Interviewer: What surface of the target does this binder cover?

Designer: A broad, mostly helical one, with hydrophobic patches among polar and charged side chains. The target is an RNA polymerase sigma-70 region 2 domain-containing protein from Planctomycetaceae, and the 64-residue minibinder lays two helices against it. Every structure and effect on binding here comes from computation, not experiment.

Interviewer: The target sequence is: MAVATDRTTEFIILFSRHSQRIYRFIRSLVDNRTDAEEIYQNTCTVLWSKFDTFETGSNFWAWSCQIVRFEVLNYRRRQNLERNIFSNEFYTRVAESAMVTVDELDQQQAALSVCFELLSQRQKEVLEKIYEPDASPNTVAQELKRTPNAIYKTLKRAHDLLFSCIQRRLHSGDLF

The starting binder is: MSSSSSRDELIFKILQAIWVAKVLRKMEKAKKNGGDEEEIKKLEELLKSVFKLFLFVWEARQSQ

Computed backbone of the complex, before any changes:
């Protein structure tokens, strides 16, 4: 049953639940860690760009695996043609960027821990349940006696409140 | 969430969701308003950087 939802919120939930599994699957197909990280980044971008073709309620994990396989094949073809130029320069830039922002992430995660405790009990329950393995908006909605659309709205509101709370505690404008 | 490790993992996933949501919504707004190609390209690079940053931190926390 299709439910009118914010597709961006739907993607964010599904992606955040499966992102680590997606990377592990790529690593099972690609031995080189640097290459696997590049494929992961490209795969995540492609998952978003093609998300409008993903049917709500379908198996996101299986769909992601299909896209991973295509991206691994595409990477291997590119590797034969363009390998050394992009991989060295790209990973150097990412490592430098990651080091600059790691302290900011630690501060934001600490602030988020405090902000999380300020959410209503219902908001906490929804966030905790939706990130459990095998959870779905439908199963969480059934457990909490709400509609799937209400779950999506609760998640979006909770994320917005958490974002605003983090900004206030750190006196930052944007997270970037 | 009974353990601090389990709670920290939940908080990490939520933080990733917040970062990704912020960038994706900026991209949608830019595309909807006919934003120039350079702005959209910068946002795509930012999105890739967000994915890489969270992957890097997650792997560092899983290793000993």
């Amino acid at each position: 049953m299709a439910v009118a939802t914010d597709r961006t919120t739907e993607f964010i939930i599904l992606f955040s639940r499966h992102s680590q599994r997606i990377y592990r699957f790529i690593r099972s197909l690609v031995d080189n860690r640097t290459d696997a990280e590049e494929i992961y980044q490209n795969t995540c971008t492609v998952l978003w760009s093609k998300f409008d073709t993903f049917e709500t309620g379908s198996n996101f994990w299986a769909w992601s695996c299909q896209i991973v396989r295509f991206e691994v094949l595409n990477y291997r073809r590119r590797q034969n043609l363009e390998r050394n130029i992009f991989s060295n320069e790209f990973y150097t830039r990412v490592a430098e960027s990651a080091m600059v922002t790691v302290d900011e992430l630690d501060q934001q995660q600490a602030a988020l821990s405090v902000c999380f405790e300020l959410l209503s009990q219902r908001q906490k329950e929804v966030l905790e349940k939706i990130y459990e393995p095998d959870a779905s908006p439908n199963t969480v909605a059934q457990e909490l006696k709400r509609t799937p659309n209400a779950i999506y709205k609760t998640l979006k509101r909770a994320h917005d409140l958490l974002f605003s709370c983090i900004q206030r505690r750190l006196h930052s404008g944007d997270l970037f | 969430m009974s353990s601090s490790s389990s709670r920290d993992e939940l908080i990490f996933k939520i933080l990733q969701a917040i970062w990704v949501a912020k960038v994706l919504r900026k991209m949608e707004k830019a595309k909807k308003n006919g934003g120039d190609e350079e702005e959209i390209k910068k946002l795509e690079e930012l999105l890739k950087s967000v994915f890489k940053l969270f992957l890097f931190v997650w792997e560092a926390r899983q290793s000993q």

The first step changes binder Leu10, which rests against target Phe116, Glu128 and Tyr131, to Phe. What happens to predicted affinity?

Designer: It rises, and Phe10 joins the running best. The ring keeps those neighbours and reaches target Leu127. Fuller hydrophobic packing probably outweighs the loss of binder Arg7's salt bridge to target Glu128.

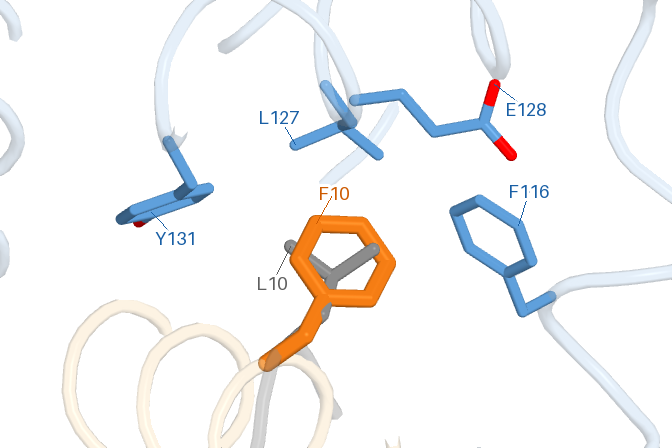
Leu10 to Phe, with the old side chain gray, the new one orange, and target Phe116, Leu127, Glu128 and Tyr131 blue. Dashes in these pictures mark polar contacts in a single prediction; the text goes by what most predictions agree on, which may be fewer bonds.

Interviewer: Binder Leu24 nestles against target Thr8, Phe11 and Trp48. Does Leu24 to Tyr retain, exceed or fall short of the running best's binding?

Designer: It is predicted to fall far short. No reliable pose emerges, so I can only suggest that the larger, hydroxyl-bearing ring fits this patch poorly.

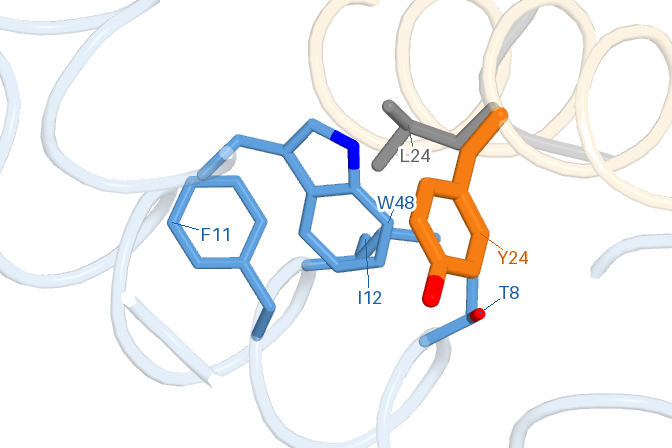
Leu24 to Tyr, overlaid on the earlier pose, with target Thr8, Phe11, Ile12 and Trp48.

Interviewer: Binder Lys52, in the second helix, touches target Gln41. True or false: Lys52 to Leu strengthens binding.

Designer: False; predicted binding is essentially unchanged, so Lys52 stays. Leucine only grazes target Val94. Binder Phe56 gains contact with that valine, while binder Arg25 and Val57 lose contacts, perhaps evening things out.

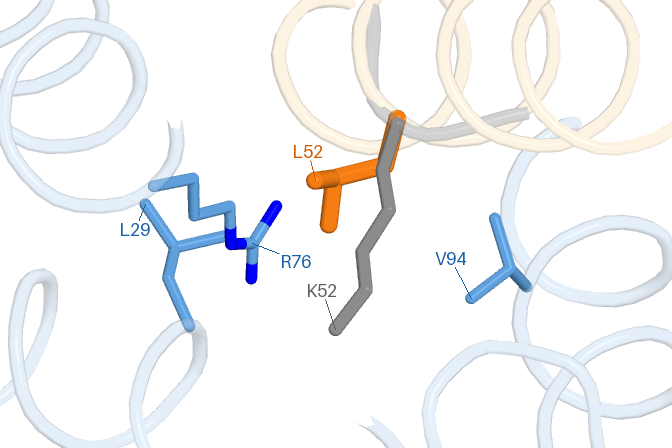
Lys52 to Leu, with the old binder overlaid on the new pose, beside target Leu29, Arg76 and Val94.

Interviewer: Binder Arg25 forms a salt bridge with target Asp6, hydrogen-bonds to Thr9, and touches Thr8 and the similarly charged Lys156. How would you characterise Arg25 to Lys?

Designer: Unfavourable: modelled binding suffers. Lysine finds no lasting contact, and binder Ile14 loses target Leu127. Charge alone seems unable to replace arginine's reach and multiple hydrogen-bond donors.

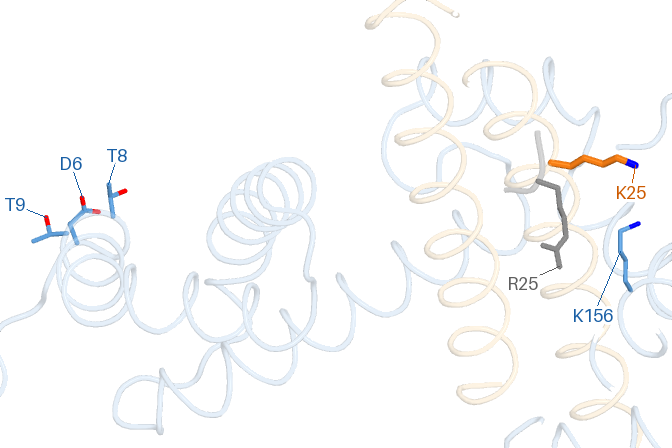
Arg25 to Lys, with target Asp6, Thr8, Thr9 and Lys156.

Interviewer: Binder Arg61 pairs with target Asp106 and hydrogen-bonds to Gln109. Would you keep Arg61 to Gly or drop it?

Designer: Drop it; predicted binding suffers badly. The variant's placement is uncertain, but glycine cannot supply either side-chain interaction and may also loosen the helix.

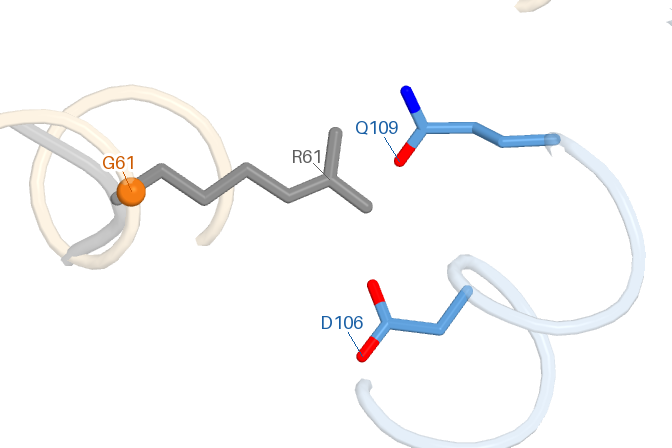
Arg61 to Gly, with target Asp106 and Gln109.

Interviewer: Binder Ile11 sits against target Gln109, Leu112 and Phe116. How does predicted affinity respond to Ile11 to Leu?

Designer: It rises, and Leu11 is carried forward with Phe10. Leucine trades target Phe116 for Ser113, while binder Phe12 eases away from target Gln109. Branching farther from the backbone may suit both the helix and this surface, though the contacts alone don't explain the gain.

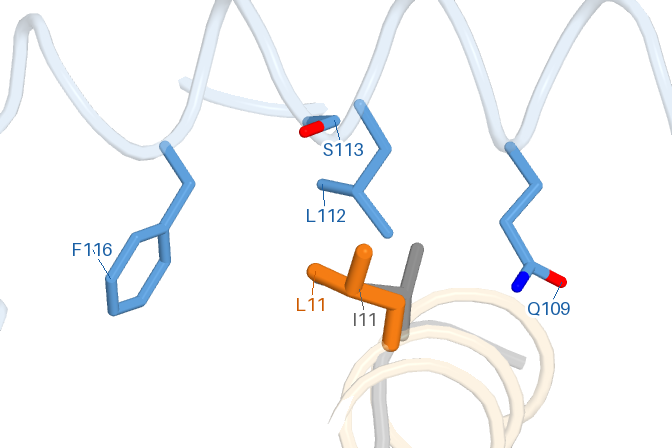
Ile11 to Leu, with target Gln109, Leu112, Ser113 and Phe116.

Interviewer: Back to binder Leu24, beside target Thr8, Phe11 and Trp48. How does Leu24 to Arg compare with the running best?

Designer: It falls far short in predicted binding. Arginine hydrogen-bonds to target Thr8 and keeps Trp48 but loses Phe11. Although binder Leu11 and Phe12 regain contacts, this aromatic patch seems to prefer a compact, nonpolar partner, which also fits the tyrosine result.

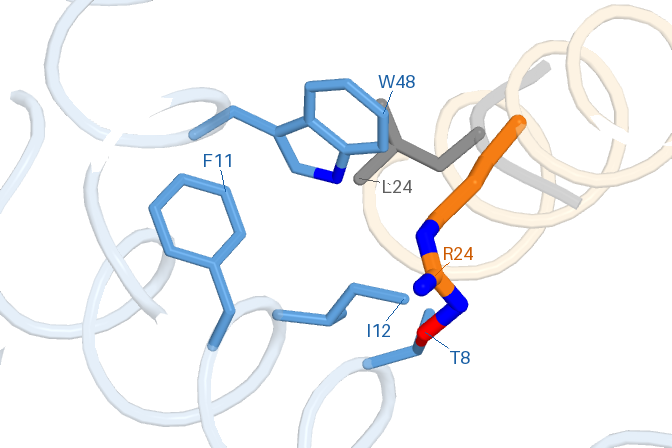
Leu24 to Arg, with target Thr8, Phe11, Ile12 and Trp48.

Interviewer: Binder Ala17 just brushes target Ile12, Ser16, Tyr131 and His159. True or false: Ala17 to Phe strengthens binding.

Designer: False; computed binding gets much weaker. The ring meets target Thr9, Ile12, Ile13 and His159, and some contacts form elsewhere, but binder Ile14 and Ile18 lose target Leu127 and Leu162, respectively. The bulk may push the first helix out of its seat.

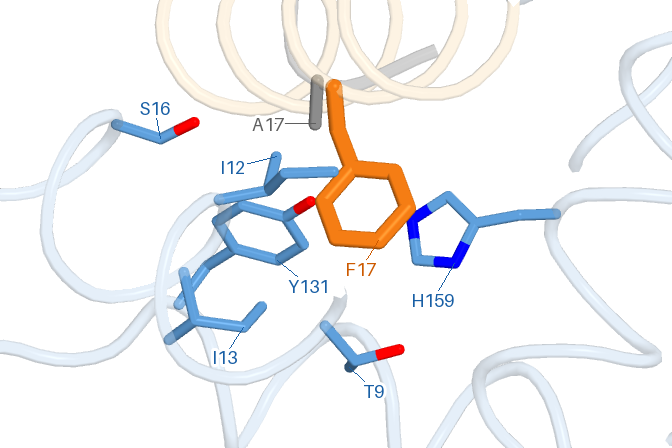
Ala17 to Phe, with target Thr9, Ile12, Ile13, Ser16, Tyr131 and His159.

Interviewer: Binder Phe54 leans on target Leu105. What is the effect of Phe54 to Trp?

Designer: Strongly unfavourable for predicted binding. Tryptophan lies against target Gln20 instead, probably because the larger ring cannot fit the original spot. It exchanges a hydrophobic partner for a polar one, and gains elsewhere with target Leu175 and Phe176 don't compensate.

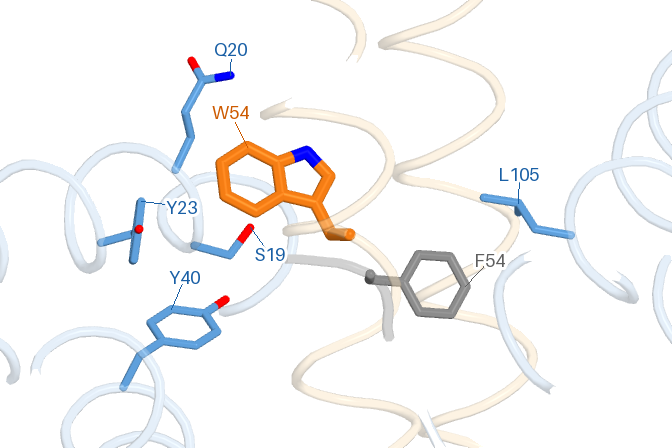
Phe54 to Trp, with target Ser19, Gln20, Tyr23, Tyr40 and Leu105.

Interviewer: Binder Ala17, lightly touching target Ile12, Ser16, Tyr131 and His159, now changes to Lys. Keep or drop?

Designer: Drop it; expected binding is far weaker, with no dependable pose to inspect. Taken with phenylalanine, this suggests too little room for a large side chain, and burying a charge could add to the cost.

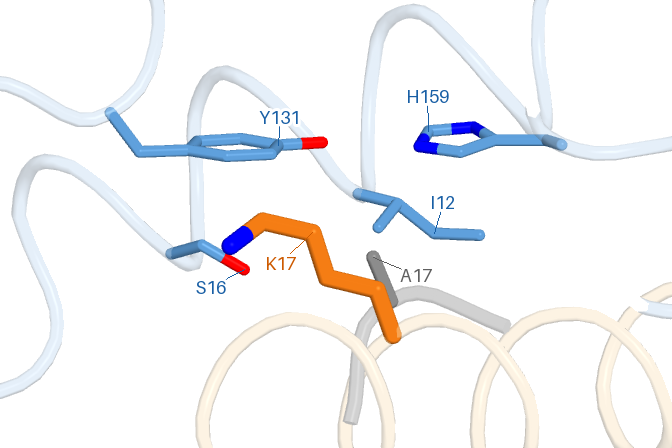
Ala17 to Lys, with target Ile12, Ser16, Tyr131 and His159.

Interviewer: Binder Phe12 only skims target Gln20 and Gln109. What does Phe12 to Gln do to predicted affinity?

Designer: It falls. Glutamine makes the same faint contacts, so they don't explain the loss.

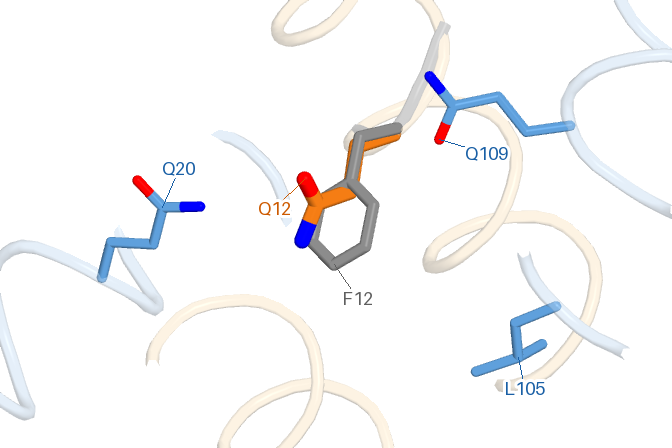
Phe12 to Gln, with target Gln20, Leu105 and Gln109.

Interviewer: Binder Leu55 lies against target Tyr23, Glu37 and Tyr40. Does Leu55 to Tyr match, beat or trail the running best?

Designer: It trails in modelled binding. Tyrosine keeps those partners, adds target Ala36, and hydrogen-bonds to the backbone of target Arg33 and Glu37. Those bonds may not repay the cost of accommodating the ring and stripping water from its hydroxyl.

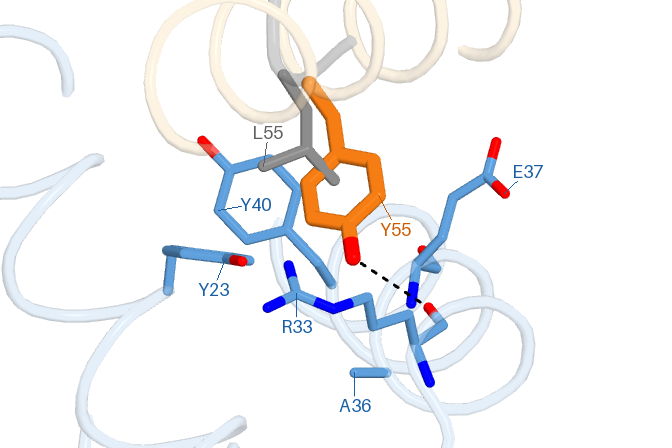
Leu55 to Tyr, with target Tyr23, Arg33, Ala36, Glu37 and Tyr40.

Interviewer: Binder Lys22 rests on target Phe163. True or false: Lys22 to Val strengthens binding.

Designer: False; predicted binding is about the same, and Lys22 remains. Valine touches the same ring, suggesting that either side chain offers enough hydrocarbon surface.

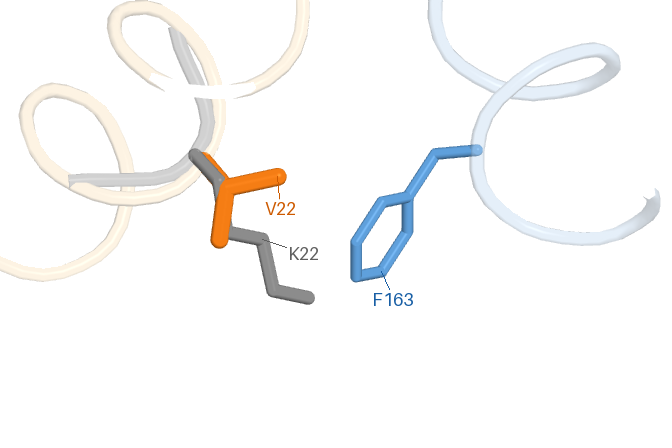
Lys22 to Val, with target Phe163.

Interviewer: Binder Glu45 touches target Phe90. How would you characterise Glu45 to Asp?

Designer: Neutral: computed binding is essentially unaltered, so Glu45 stays. The shorter aspartate has no consistent partner, and binder Leu53 loses target Thr101. Those contacts apparently contribute little.

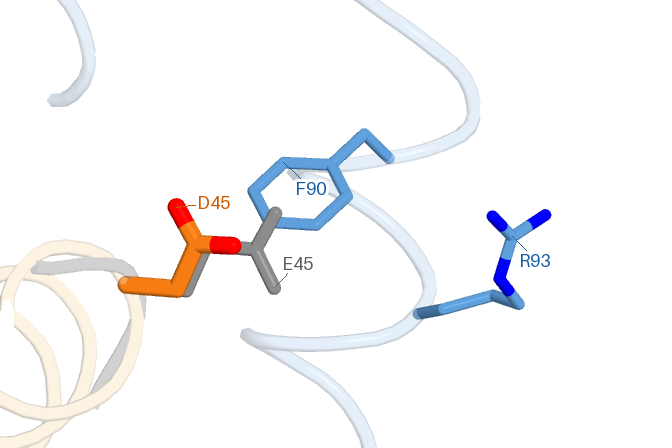
Glu45 to Asp, with target Phe90 and Arg93.

Interviewer: Binder Ala21 sits against target Ile12. Would you keep Ala21 to Ile?

Designer: I would drop it; predicted binding suffers. Isoleucine adds target Thr8 and His159, and nearby binder residues gain contacts too. Even so, its branched bulk probably crowds a place where the helices approach closely.

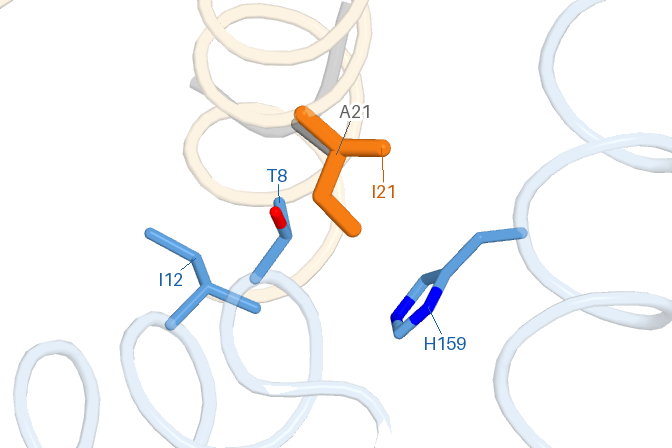
Ala21 to Ile, with target Thr8, Ile12 and His159.

Interviewer: Binder Arg25 to Lys comes up again, now with Leu11 present. The arginine still contacts target Asp6, Thr8, Thr9 and Lys156. Where does predicted affinity go?

Designer: It falls. This time lysine forms a salt bridge with target Asp160, while staying near the positive Lys156. That seems a poor substitute for arginine's network at the start of the target chain.

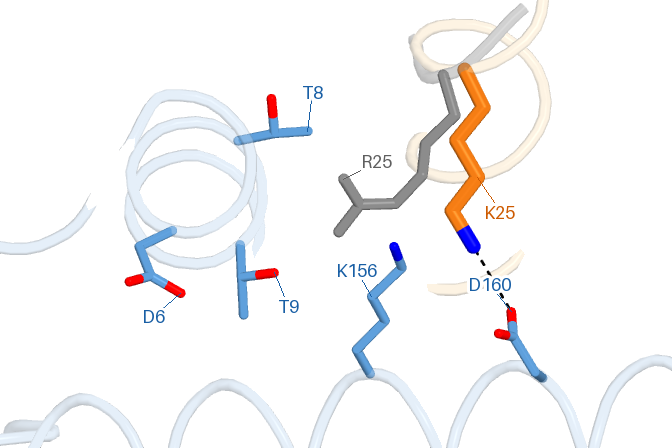
Arg25 to Lys, with target Asp6, Thr8, Thr9, Lys156 and Asp160.

Interviewer: Binder Gln16 hydrogen-bonds to target Ser19. Does Gln16 to Thr retain, exceed or fall short of the running best's binding?

Designer: The prediction falls far short. Threonine loses the bond and scarcely reaches target Phe15. It is probably too short, and branching beside the backbone is also less favourable in a helix.

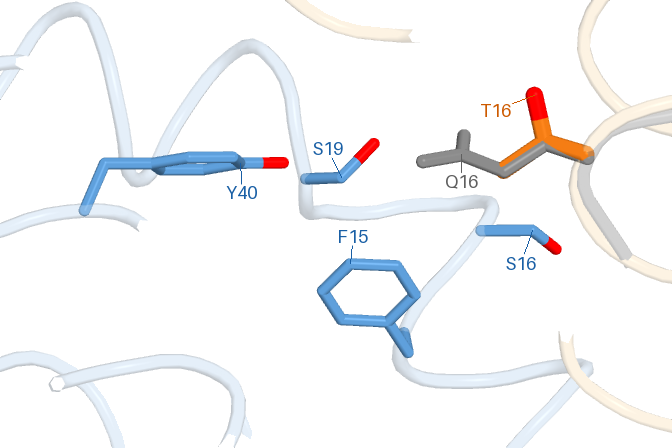
Gln16 to Thr, with target Phe15, Ser16, Ser19 and Tyr40.

Interviewer: Binder Ala21 still touches target Ile12. True or false: Ala21 to Gly strengthens binding.

Designer: True, predicted binding improves, and Gly21 is kept. Glycine only grazes target Thr8 and Ile12, but binder Lys13, Ala17 and Trp19 gain contacts with target Ser16, Ile12 and Phe176, respectively. Removing the methyl may let the helix settle closer, outweighing glycine's usual cost to helix stability. That agrees with the isoleucine result.

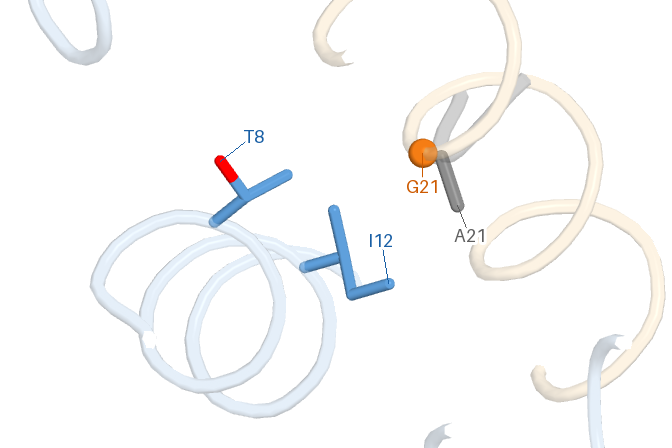
Ala21 to Gly, with target Thr8 and Ile12.

Interviewer: Which design is best overall?

Designer: The one combining Leu10 to Phe, Ile11 to Leu and Ala21 to Gly. Its predicted binding is far better than the starting design's, and its interface is modelled with confidence.

Its sequence is: MSSSSSRDEFLFKILQAIWVGKVLRKMEKAKKNGGDEEEIKKLEELLKSVFKLFLFVWEARQSQ

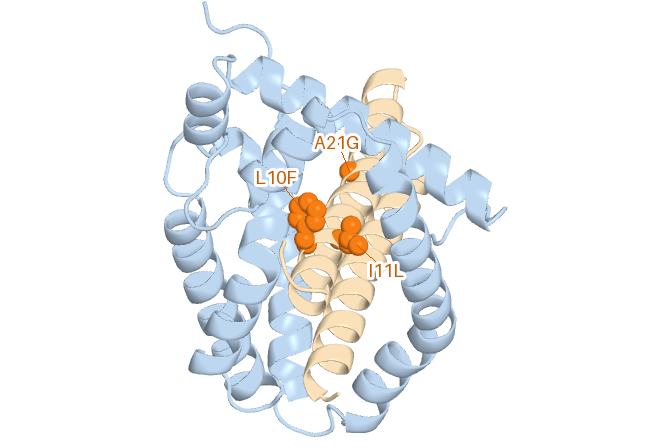
The final complex, with the target pale blue, the binder pale orange, and the changes at binder positions 10, 11 and 21 as orange spheres.

Interviewer: So what does this target want from a binder?

Designer: The predictions favor hydrophobic side chains sized to their sites. On the first helix, binder Phe10, Leu11, Ile14 and Leu15 cover the surface around target Leu112, Phe116 and Tyr131, while binder Leu24 suits target Phe11 and Trp48. On the second, binder Phe54 meets target Leu105, and binder Leu55 meets target Tyr23 and Tyr40. Opposite target Ile12, the binder does best staying small, with Ala17 and Gly21.

They also favor polar side chains with enough reach: binder Gln16 for target Ser19, binder Arg25 for target Asp6 and Thr9, and binder Arg61 for target Asp106 and Gln109. Binder positions 22, 45 and 52 tolerate the changes tried.

They argue against bulk at binder positions 17 and 21, larger or more polar replacements at 24, 54 and 55, glutamine at 12, and shortening those polar anchors. Several variants add contacts yet lose predicted affinity, so how a side chain fits seems to matter more than how much it touches.